# An antibody against an ArsR-family regulator

Our binder covers a surface made of helix edges, a short loop and a neighboring pair of strands, where charged side chains surround a few hydrophobic ones. The target is a DNA-binding transcriptional regulator of the ArsR family, from Bacillales.

Here is the target: MNAATFSALAEPNRMNIIELLRDFGALTVGEISNKLDLRMPQSSKHLHVLAKVGLVSVKADANRRIYSIRQESFVEMDKWLESFIRDKEEQFDRFENLLMKKQAIEKSDHDEPR

And here is the starting antibody Fv: VH: EVQLVESGGGLVQPKGSLKLSCAASGFPFDIDFFNWVRQAPGKGLEWVARIQSKESNYVTYYADSVKDRFTISRDDSQSMLYLQMNNLKTEDTAMYYCVRGPLGYWGQGTSVTVSS VL: DIQMTQSPASLSASVGETVTITCRASGNLKKRLAWFQQKQGKSPQLLVYNAKRLEDGVPSRFSGSGSGTQYSLKINSLQPEDFGSYYCQHNRGGRTTFGGGTKLEIK

Folding the sequences together gives this model.
Amino acid sequence: MNAATFSALAEPNRMNIIELLRDFGALTVGEISNKLDLRMPQSSKHLHVLAKVGLVSVKADANRRIYSIRQESFVEMDKWLESFIRDKEEQFDRFENLLMKKQAIEKSDHDEPR
Amino acid sequence: EVQLVESGGGLVQPKGSLKLSCAASGFPFDIDFFNWVRQAPGKGLEWVARIQSKESNYVTYYADSVKDRFTISRDDSQSMLYLQMNNLKTEDTAMYYCVRGPLGYWGQGTSVTVSS
Amino acid sequence: DIQMTQSPASLSASVGETVTITCRASGNLKKRLAWFQQKQGKSPQLLVYNAKRLEDGVPSRFSGSGSGTQYSLKINSLQPEDFGSYYCQHNRGGRTTFGGGTKLEIK
């Protein structure tokens, strides 16, 4: 996960391209251009930036280049975001400490006449 | 151009099984993801299942109404999408559409009737 | 799961009228909403995506609007070919949800 990936997404047209590919599946440069009202050189330049950082894959099909989401990059991004929201090591340590505290209470109760 | 052709529909008894096929052409099948959508006679559209591409590890999703009874699969070498339907119920009676992506091209459908 | 309520369920209108179909969601769709048209005996066809973008070849008398939990499809000056069924659609978490549909009939 790196800053270049976020920089690539920080442009409205590139964000729109990613969302198109998410929703329509694989698309040619011409199809992307038509759907977003972009000229083909603009779309091609944006797709090059997205491909360079690994957010999209390109496949040649006869005379055309077809682009699709590279989902692996989004899985990596999701994991990176999750590290800010939930720290599984911290939750595990808190659970372990609760078990130790509970064992200490049970030992104290065992030693006391009721 | 782009074509999606469903087949394998027909009449089947309750608790029976049926396997639907969708033959794709006119685009690189292997990099795309696909859905099955159904429509009971006189009713609305109901999404059934989705399968992702190989690069997305063929992850699958199912509607609750069909989970554990239906299995979506694909054969990229033959450009084929499948829906294995087991333990069929009368409420599974519908036209079944093969769909390229959630907003992409729709096939013409294949009819499934589950009746005694 | 997001629930979508589409209204009205059926609508009668004359050629030349303007009609509006509404889709209301149980949660924020963030404009990830599409409209489909289905003529009798045919597969659904995409009309509008991202709430307001017209698909290629769709007449400009169709327009989509809305945000958050409420979205609309407006059809200005109805033509004979516009009669049929209309569905809203949302995609989230690998799942697709359709509205219940609106049957648009000639009056």

Numbering runs sequentially along each chain, with no antibody scheme. Every structure and binding effect here is a computed prediction and may be mistaken.

At the start, CDR-H3 lies against target D23 and F24. CDR-H1 spans the target's G25–A26 loop and the strand residues K59, D61 and I66, while CDR-H2 reaches S57 and Q71. The light chain covers the helical side, from L20 to K35. We compare each candidate with the incumbent, the best design so far.

## The helices and CDR-H3

We begin with light-chain R53K. This variant is predicted to engage the target about as strongly as the starting design. The arginine only grazes target N16, K35 and L36, and the lysine makes no lasting contact, so there seems little to lose. The incumbent stays.

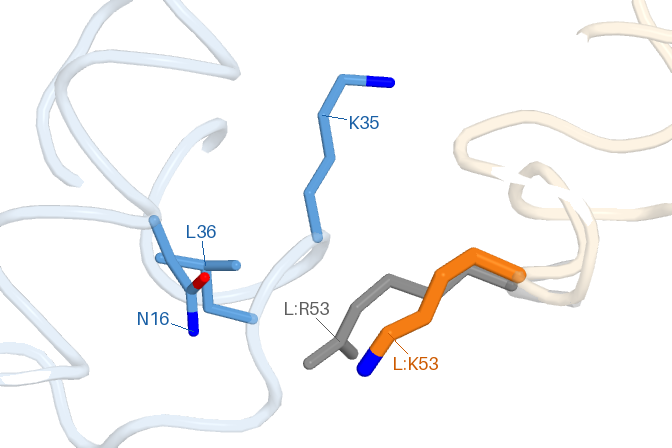
Light-chain R53K beside target N16, K35 and L36, with the old side chain gray, the new one orange and target residues blue. Only one of the repeated predictions is pictured each time, with dashes for its possible hydrogen bonds; only those that persist from model to model count as bonds in the text.

Next come heavy-chain G101D and L103I. The computed outcome is a large loss. In the incumbent, G101 brushes target D23 and F24, while L103 rests on both and shares a backbone hydrogen bond with D23. The candidate has no reliable pose, so we cannot read its contacts. An aspartate might crowd the loop or repel D23, but that is conjecture. Neither substitution is kept.

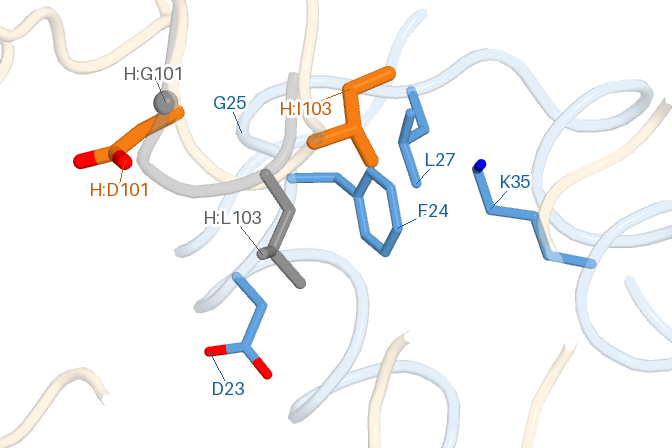
Heavy-chain L103I and G101D, laid onto the earlier pose, with target D23, F24, G25, L27 and K35.

When heavy-chain E55R and L103I are introduced, the modelled complex is weaker. E55 had hydrogen-bonded to target S57, and again no trustworthy pose shows what replaces the old contacts. Isoleucine 103 appears in both losing candidates, which makes it a suspect, though it is never tested alone. We keep the incumbent.

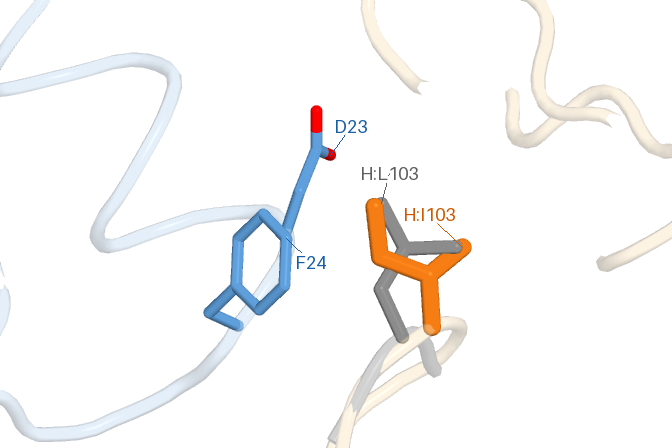
Heavy-chain L103I with target D23 and F24.

## Polar contacts around the rim

Now take heavy-chain D32Q and S56N with light-chain R32Q. This variant is predicted to bind better. Heavy-chain Q32 keeps the hydrogen bond to the target's A26 backbone, though it leaves G25, and heavy-chain R100 loses its own bond to A26. Where heavy-chain S56 bonded to target Q71, the asparagine reaches the backbone of both I69 and Q71.

Light-chain R32 had a salt bridge to target D23, but also sat near the positive R22. Glutamine still rests on R22 and hydrogen-bonds to D23, plausibly preserving the pairing without the repulsion. The three substitutions share the credit, and all enter the new incumbent.

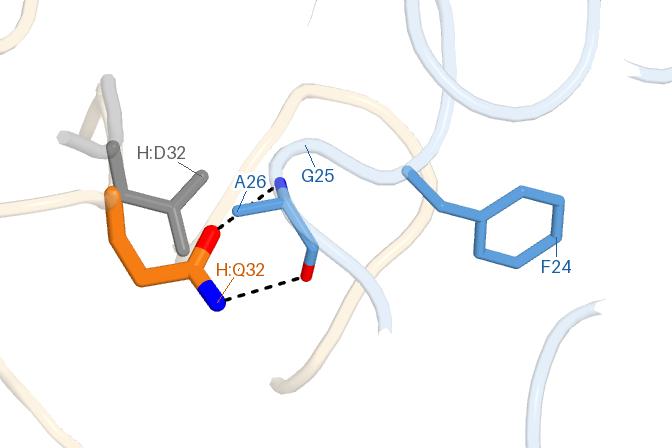
Heavy-chain D32Q with target F24, G25 and A26.

The candidate with heavy-chain D30E and light-chain Q32Y is expected to engage the target less strongly than the incumbent. Glutamate preserves the salt bridge to target K59. Tyrosine stays against R22 and reaches E19, but gives up the hydrogen bond to D23. That trade may be the cost, although the longer acid could contribute too. Both are dropped.

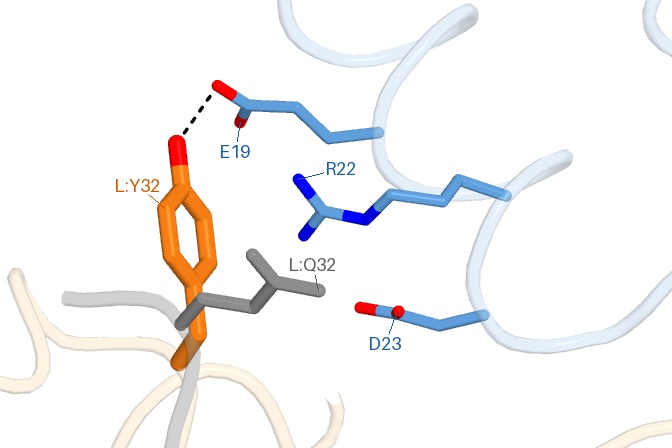
Light-chain Q32Y with target E19, R22 and D23.

For heavy-chain Q52N with light-chain K30Y, the predicted outcome is a gain. Q52 scarcely reaches target Q71, whereas the shorter asparagine hydrogen-bonds to it, presumably because its amide is better placed. Light-chain position 30 has no stable contact either way. The new bond is the visible explanation, but it is not isolated, and both substitutions carry forward.

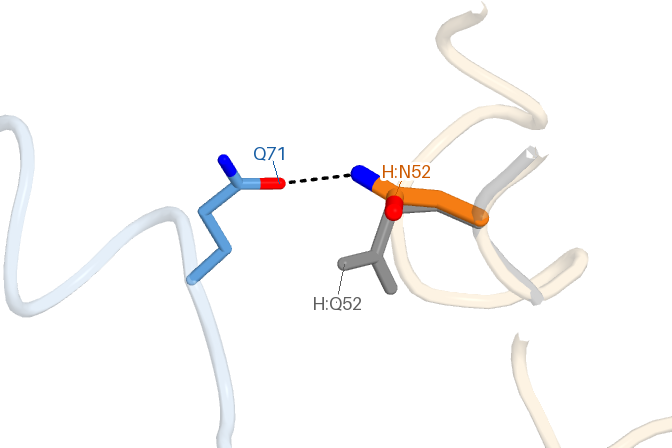
Heavy-chain Q52N with target Q71.

## CDR-H3 and the strand face

With heavy-chain P102A alone, the computed complex is tighter. Proline simply leans on target D23, while alanine forms a backbone-to-backbone hydrogen bond with it. Remember that proline has no backbone NH to donate. Replacing it supplies one, which likely explains the improvement. Alanine joins the incumbent.

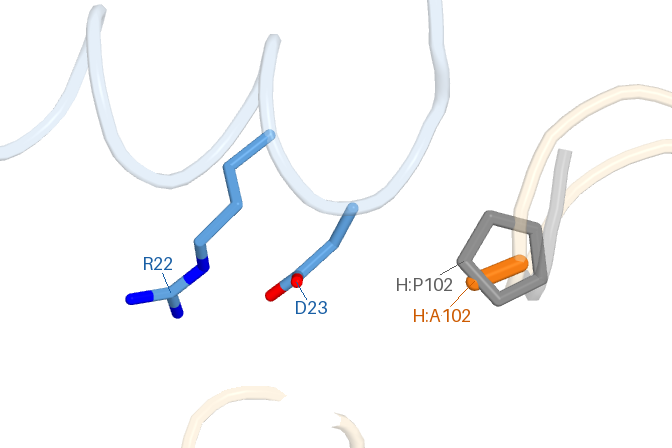
Heavy-chain P102A with target R22 and D23.

The variant with heavy-chain I31V and light-chain Y49M is predicted to bind about equally. Valine holds on to target A26 and K59 but falls short of I66. Methionine covers L20 and F24 as tyrosine did, without the hydrogen bond to the K35 backbone. The lost contacts appear to matter little, and the incumbent stands.

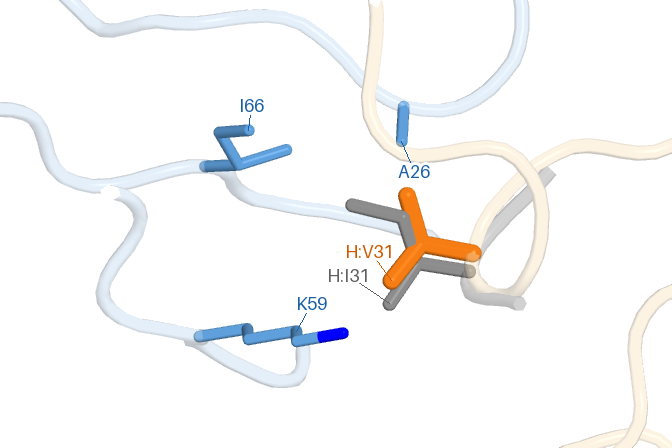
Heavy-chain I31V with target A26, K59 and I66.

Now we combine heavy-chain P28T, I31V and L103V. In the model, this variant engages the target more strongly than the incumbent. P28 lay against target D61 and I66. Threonine lies against K59 and I66 and hydrogen-bonds to D61, its methyl and hydroxyl suiting this mixed patch. V31 again gives up I66, while V103 retains all of leucine's contacts.

Elsewhere, light-chain N91 gains a hydrogen bond to target D23, and heavy-chain E55 settles against S57. V103's fit also tells us that beta branching alone cannot explain the isoleucine candidates. We carry all three forward without singling one out.

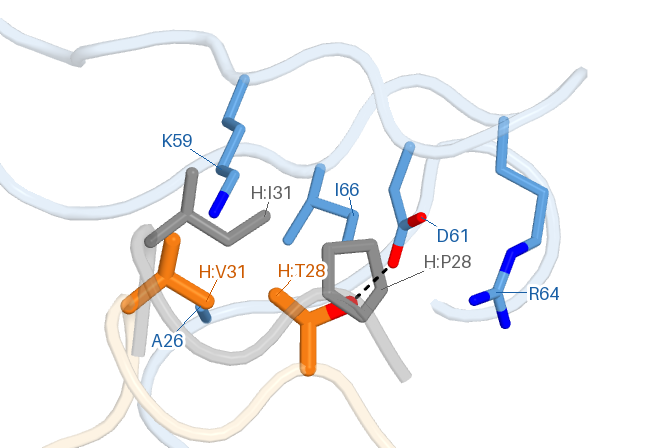
Heavy-chain I31V and P28T with target A26, K59, D61, R64 and I66.

## CDR-H2 and the aromatic contacts

For heavy-chain N56F and V59Y, the predicted result is a large loss. Phenylalanine lies on target I69 and Q71 but cannot make asparagine's hydrogen bonds to their backbone. Heavy-chain N52 and Y61 also lose their bonds to Q71, and heavy-chain E55 no longer nestles against S57. Light-chain R53 picks up target L36, while heavy-chain position 59 has no lasting contact before or after. The likeliest reading is a disrupted polar network, and we keep neither substitution.

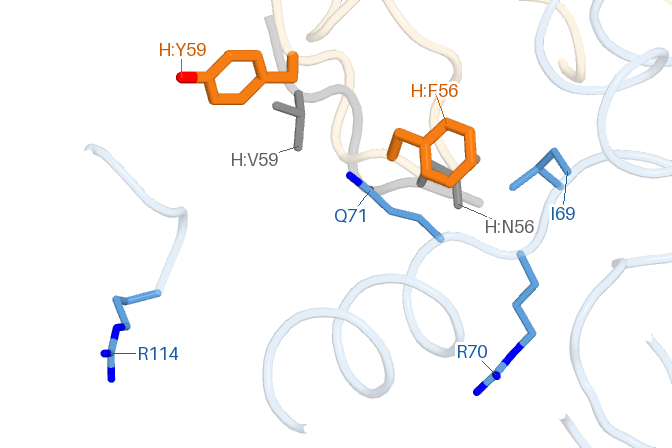
Heavy-chain N56F and V59Y with target I69, R70, Q71 and R114.

When heavy-chain F33Y is introduced, the modelled complex is essentially no different. The ring stays on target G25, and the hydroxyl adds hydrogen bonds to the backbone of R22 and D23. Perhaps these only repay the cost of stripping water from the polar groups. Phenylalanine stays.

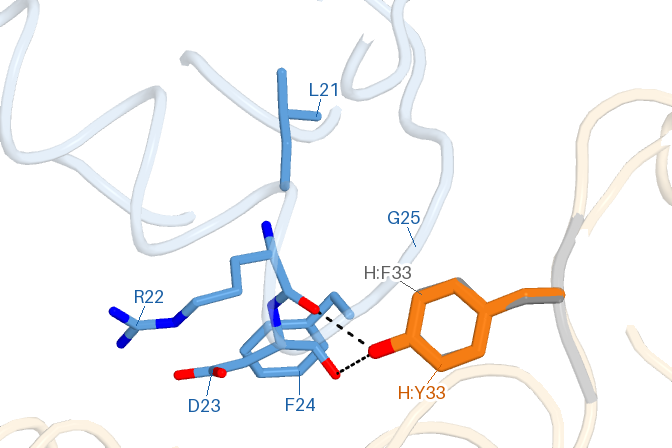
Heavy-chain F33Y with target L21, R22, D23, F24 and G25.

The light-chain Y49F variant is expected to bind about equally. Phenylalanine keeps target L20 and F24 covered and loses the bond to the K35 backbone, while light-chain R53 moves against L36. Together with the methionine variant, this suggests that hydrophobic cover matters more here than the hydroxyl. The incumbent keeps its tyrosine.

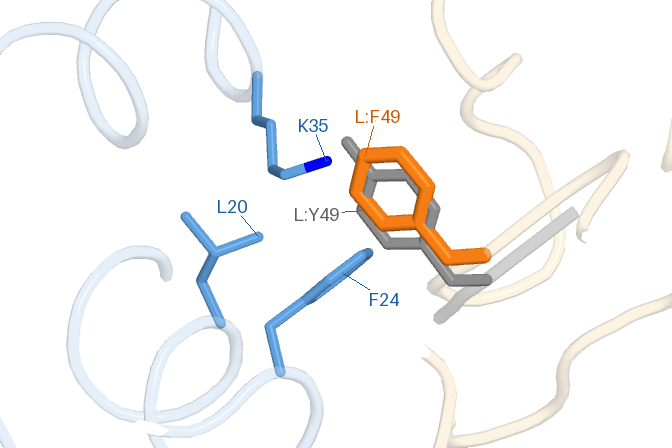
Light-chain Y49F with target L20, F24 and K35.

With heavy-chain E55N and N57W, the binder is predicted to engage the target about as strongly as the incumbent. Asparagine preserves the hydrogen bond to target S57, with less packing, so a charge seems unnecessary. Tryptophan replaces a residue with no persistent contact and merely skims target E72. Neither is adopted.

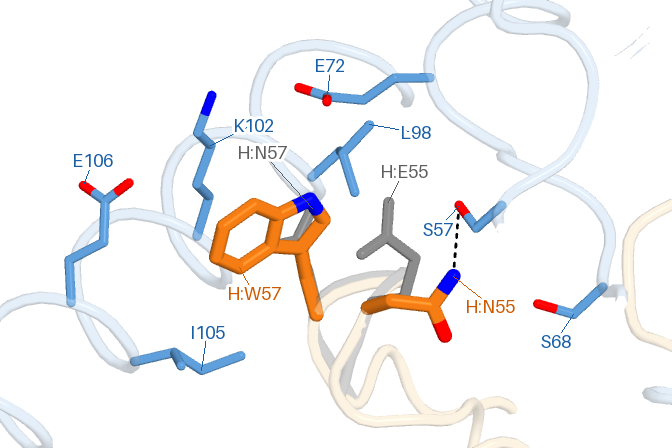
Heavy-chain E55N and N57W, with the old binder laid onto the new pose, near target S57, S68 and E72.

## Across both faces

Consider heavy-chain T28N and F33L with light-chain E55L. The computed outcome is a large loss. N28 touches target D61 and I66 but lacks threonine's hydrogen bond and its contact with K59. L33 hardly reaches G25, and light-chain L55 cannot form the salt bridge to K35.

Light-chain N91 also lets go of target D23. New packing, by heavy-chain V31 on I66 and light-chain R53 on L36, apparently cannot compensate. We cannot apportion the damage, and the incumbent stays.

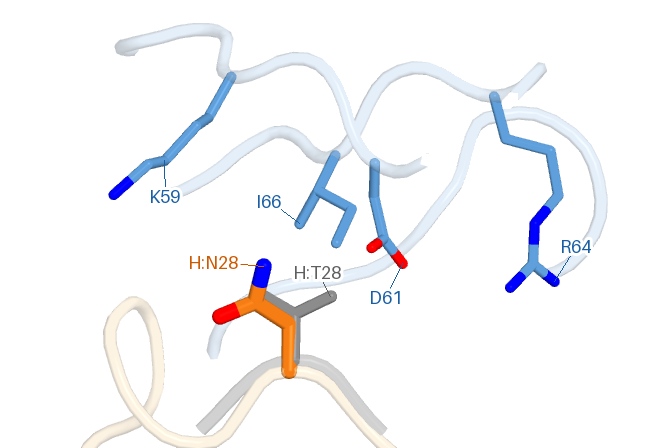
Heavy-chain T28N with target K59, D61, R64 and I66.

When heavy-chain G101Y comes in with light-chain R53L and D56V, the predicted complex is much weaker. Tyrosine presses on target F24 and G25, which glycine only brushed. L53 loses arginine's glancing contacts, and V56 forfeits the hydrogen bond to N34. Heavy-chain T28 slips off K59, and light-chain N91 loses its bond to D23. A side chain at 101 may displace the binder, which would fit the aspartate result too, though neither is isolated. None is kept.

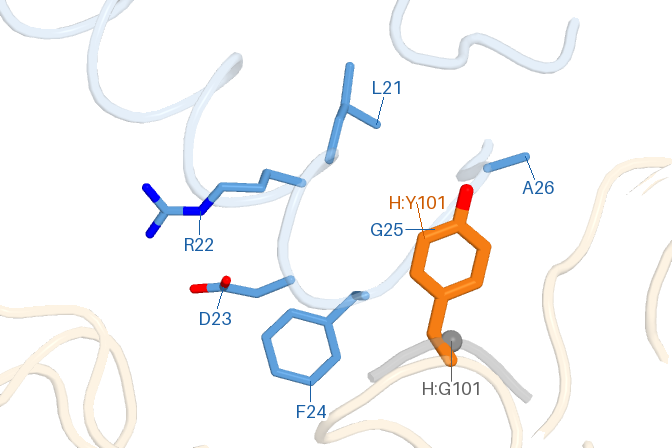
Heavy-chain G101Y with target L21, R22, D23, F24, G25 and A26.

The variant with heavy-chain T28I, Y58H and V103A is predicted to bind worse. Isoleucine covers target K59, D61 and I66 but cannot hydrogen-bond to D61. Alanine keeps its backbone bond to D23 and its contact with F24, yet no longer packs against D23. Position 58 makes no stable contact either way.

Added packing elsewhere, by heavy-chain F33 on R22 and light-chain Y49 and R53 on K35 and L36, seems insufficient to offset the lost hydroxyl and smaller side chain. The incumbent holds.

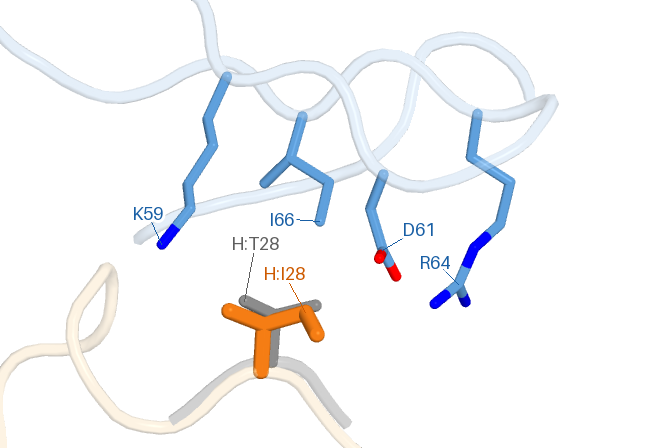
Heavy-chain T28I with target K59, D61, R64 and I66.

## The whole interface

The best design carries heavy-chain P28T, I31V, D32Q, Q52N, S56N, P102A and L103V, with light-chain K30Y and R32Q. It is predicted to bind far better than the start, with a confidently modelled interface.

Here is its sequence: VH: EVQLVESGGGLVQPKGSLKLSCAASGFTFDVQFFNWVRQAPGKGLEWVARINSKENNYVTYYADSVKDRFTISRDDSQSMLYLQMNNLKTEDTAMYYCVRGAVGYWGQGTSVTVSS VL: DIQMTQSPASLSASVGETVTITCRASGNLYKQLAWFQQKQGKSPQLLVYNAKRLEDGVPSRFSGSGSGTQYSLKINSLQPEDFGSYYCQHNRGGRTTFGGGTKLEIK

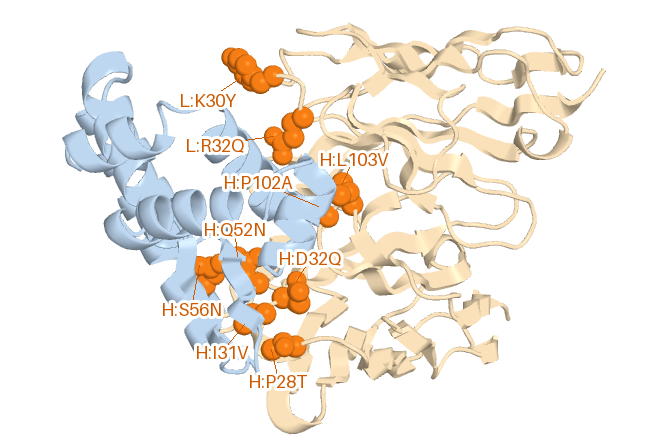
The whole final complex, target pale blue and binder pale orange, with side chains that differ from the start as orange spheres.

So what does this target want? At D23, the predictions favor backbone hydrogen bonds from heavy-chain A102 and V103, supported by neutral amides at light-chain 32 and 91. Target L20 and F24 want hydrophobic cover, and light-chain 49 can provide it in several ways. Over the G25–A26 loop, the favored design has glutamine at heavy-chain 32 and an aromatic ring at 33.

Around target I69 and Q71, the predictions favor asparagines at heavy-chain 52 and 56, and beside D61, threonine at heavy-chain 28. The best design also retains acids at heavy-chain 30 and light-chain 55, facing target K59 and K35, and at light-chain 56, facing N34.

The cautions come mostly from combined substitutions, so hold them loosely. The predictions favor leaving glycine at heavy-chain 101, avoiding proline at 102 and isoleucine at 103, and not trading the polar partners of target D23, D61, Q71, N34 or K35 for hydrophobic bulk.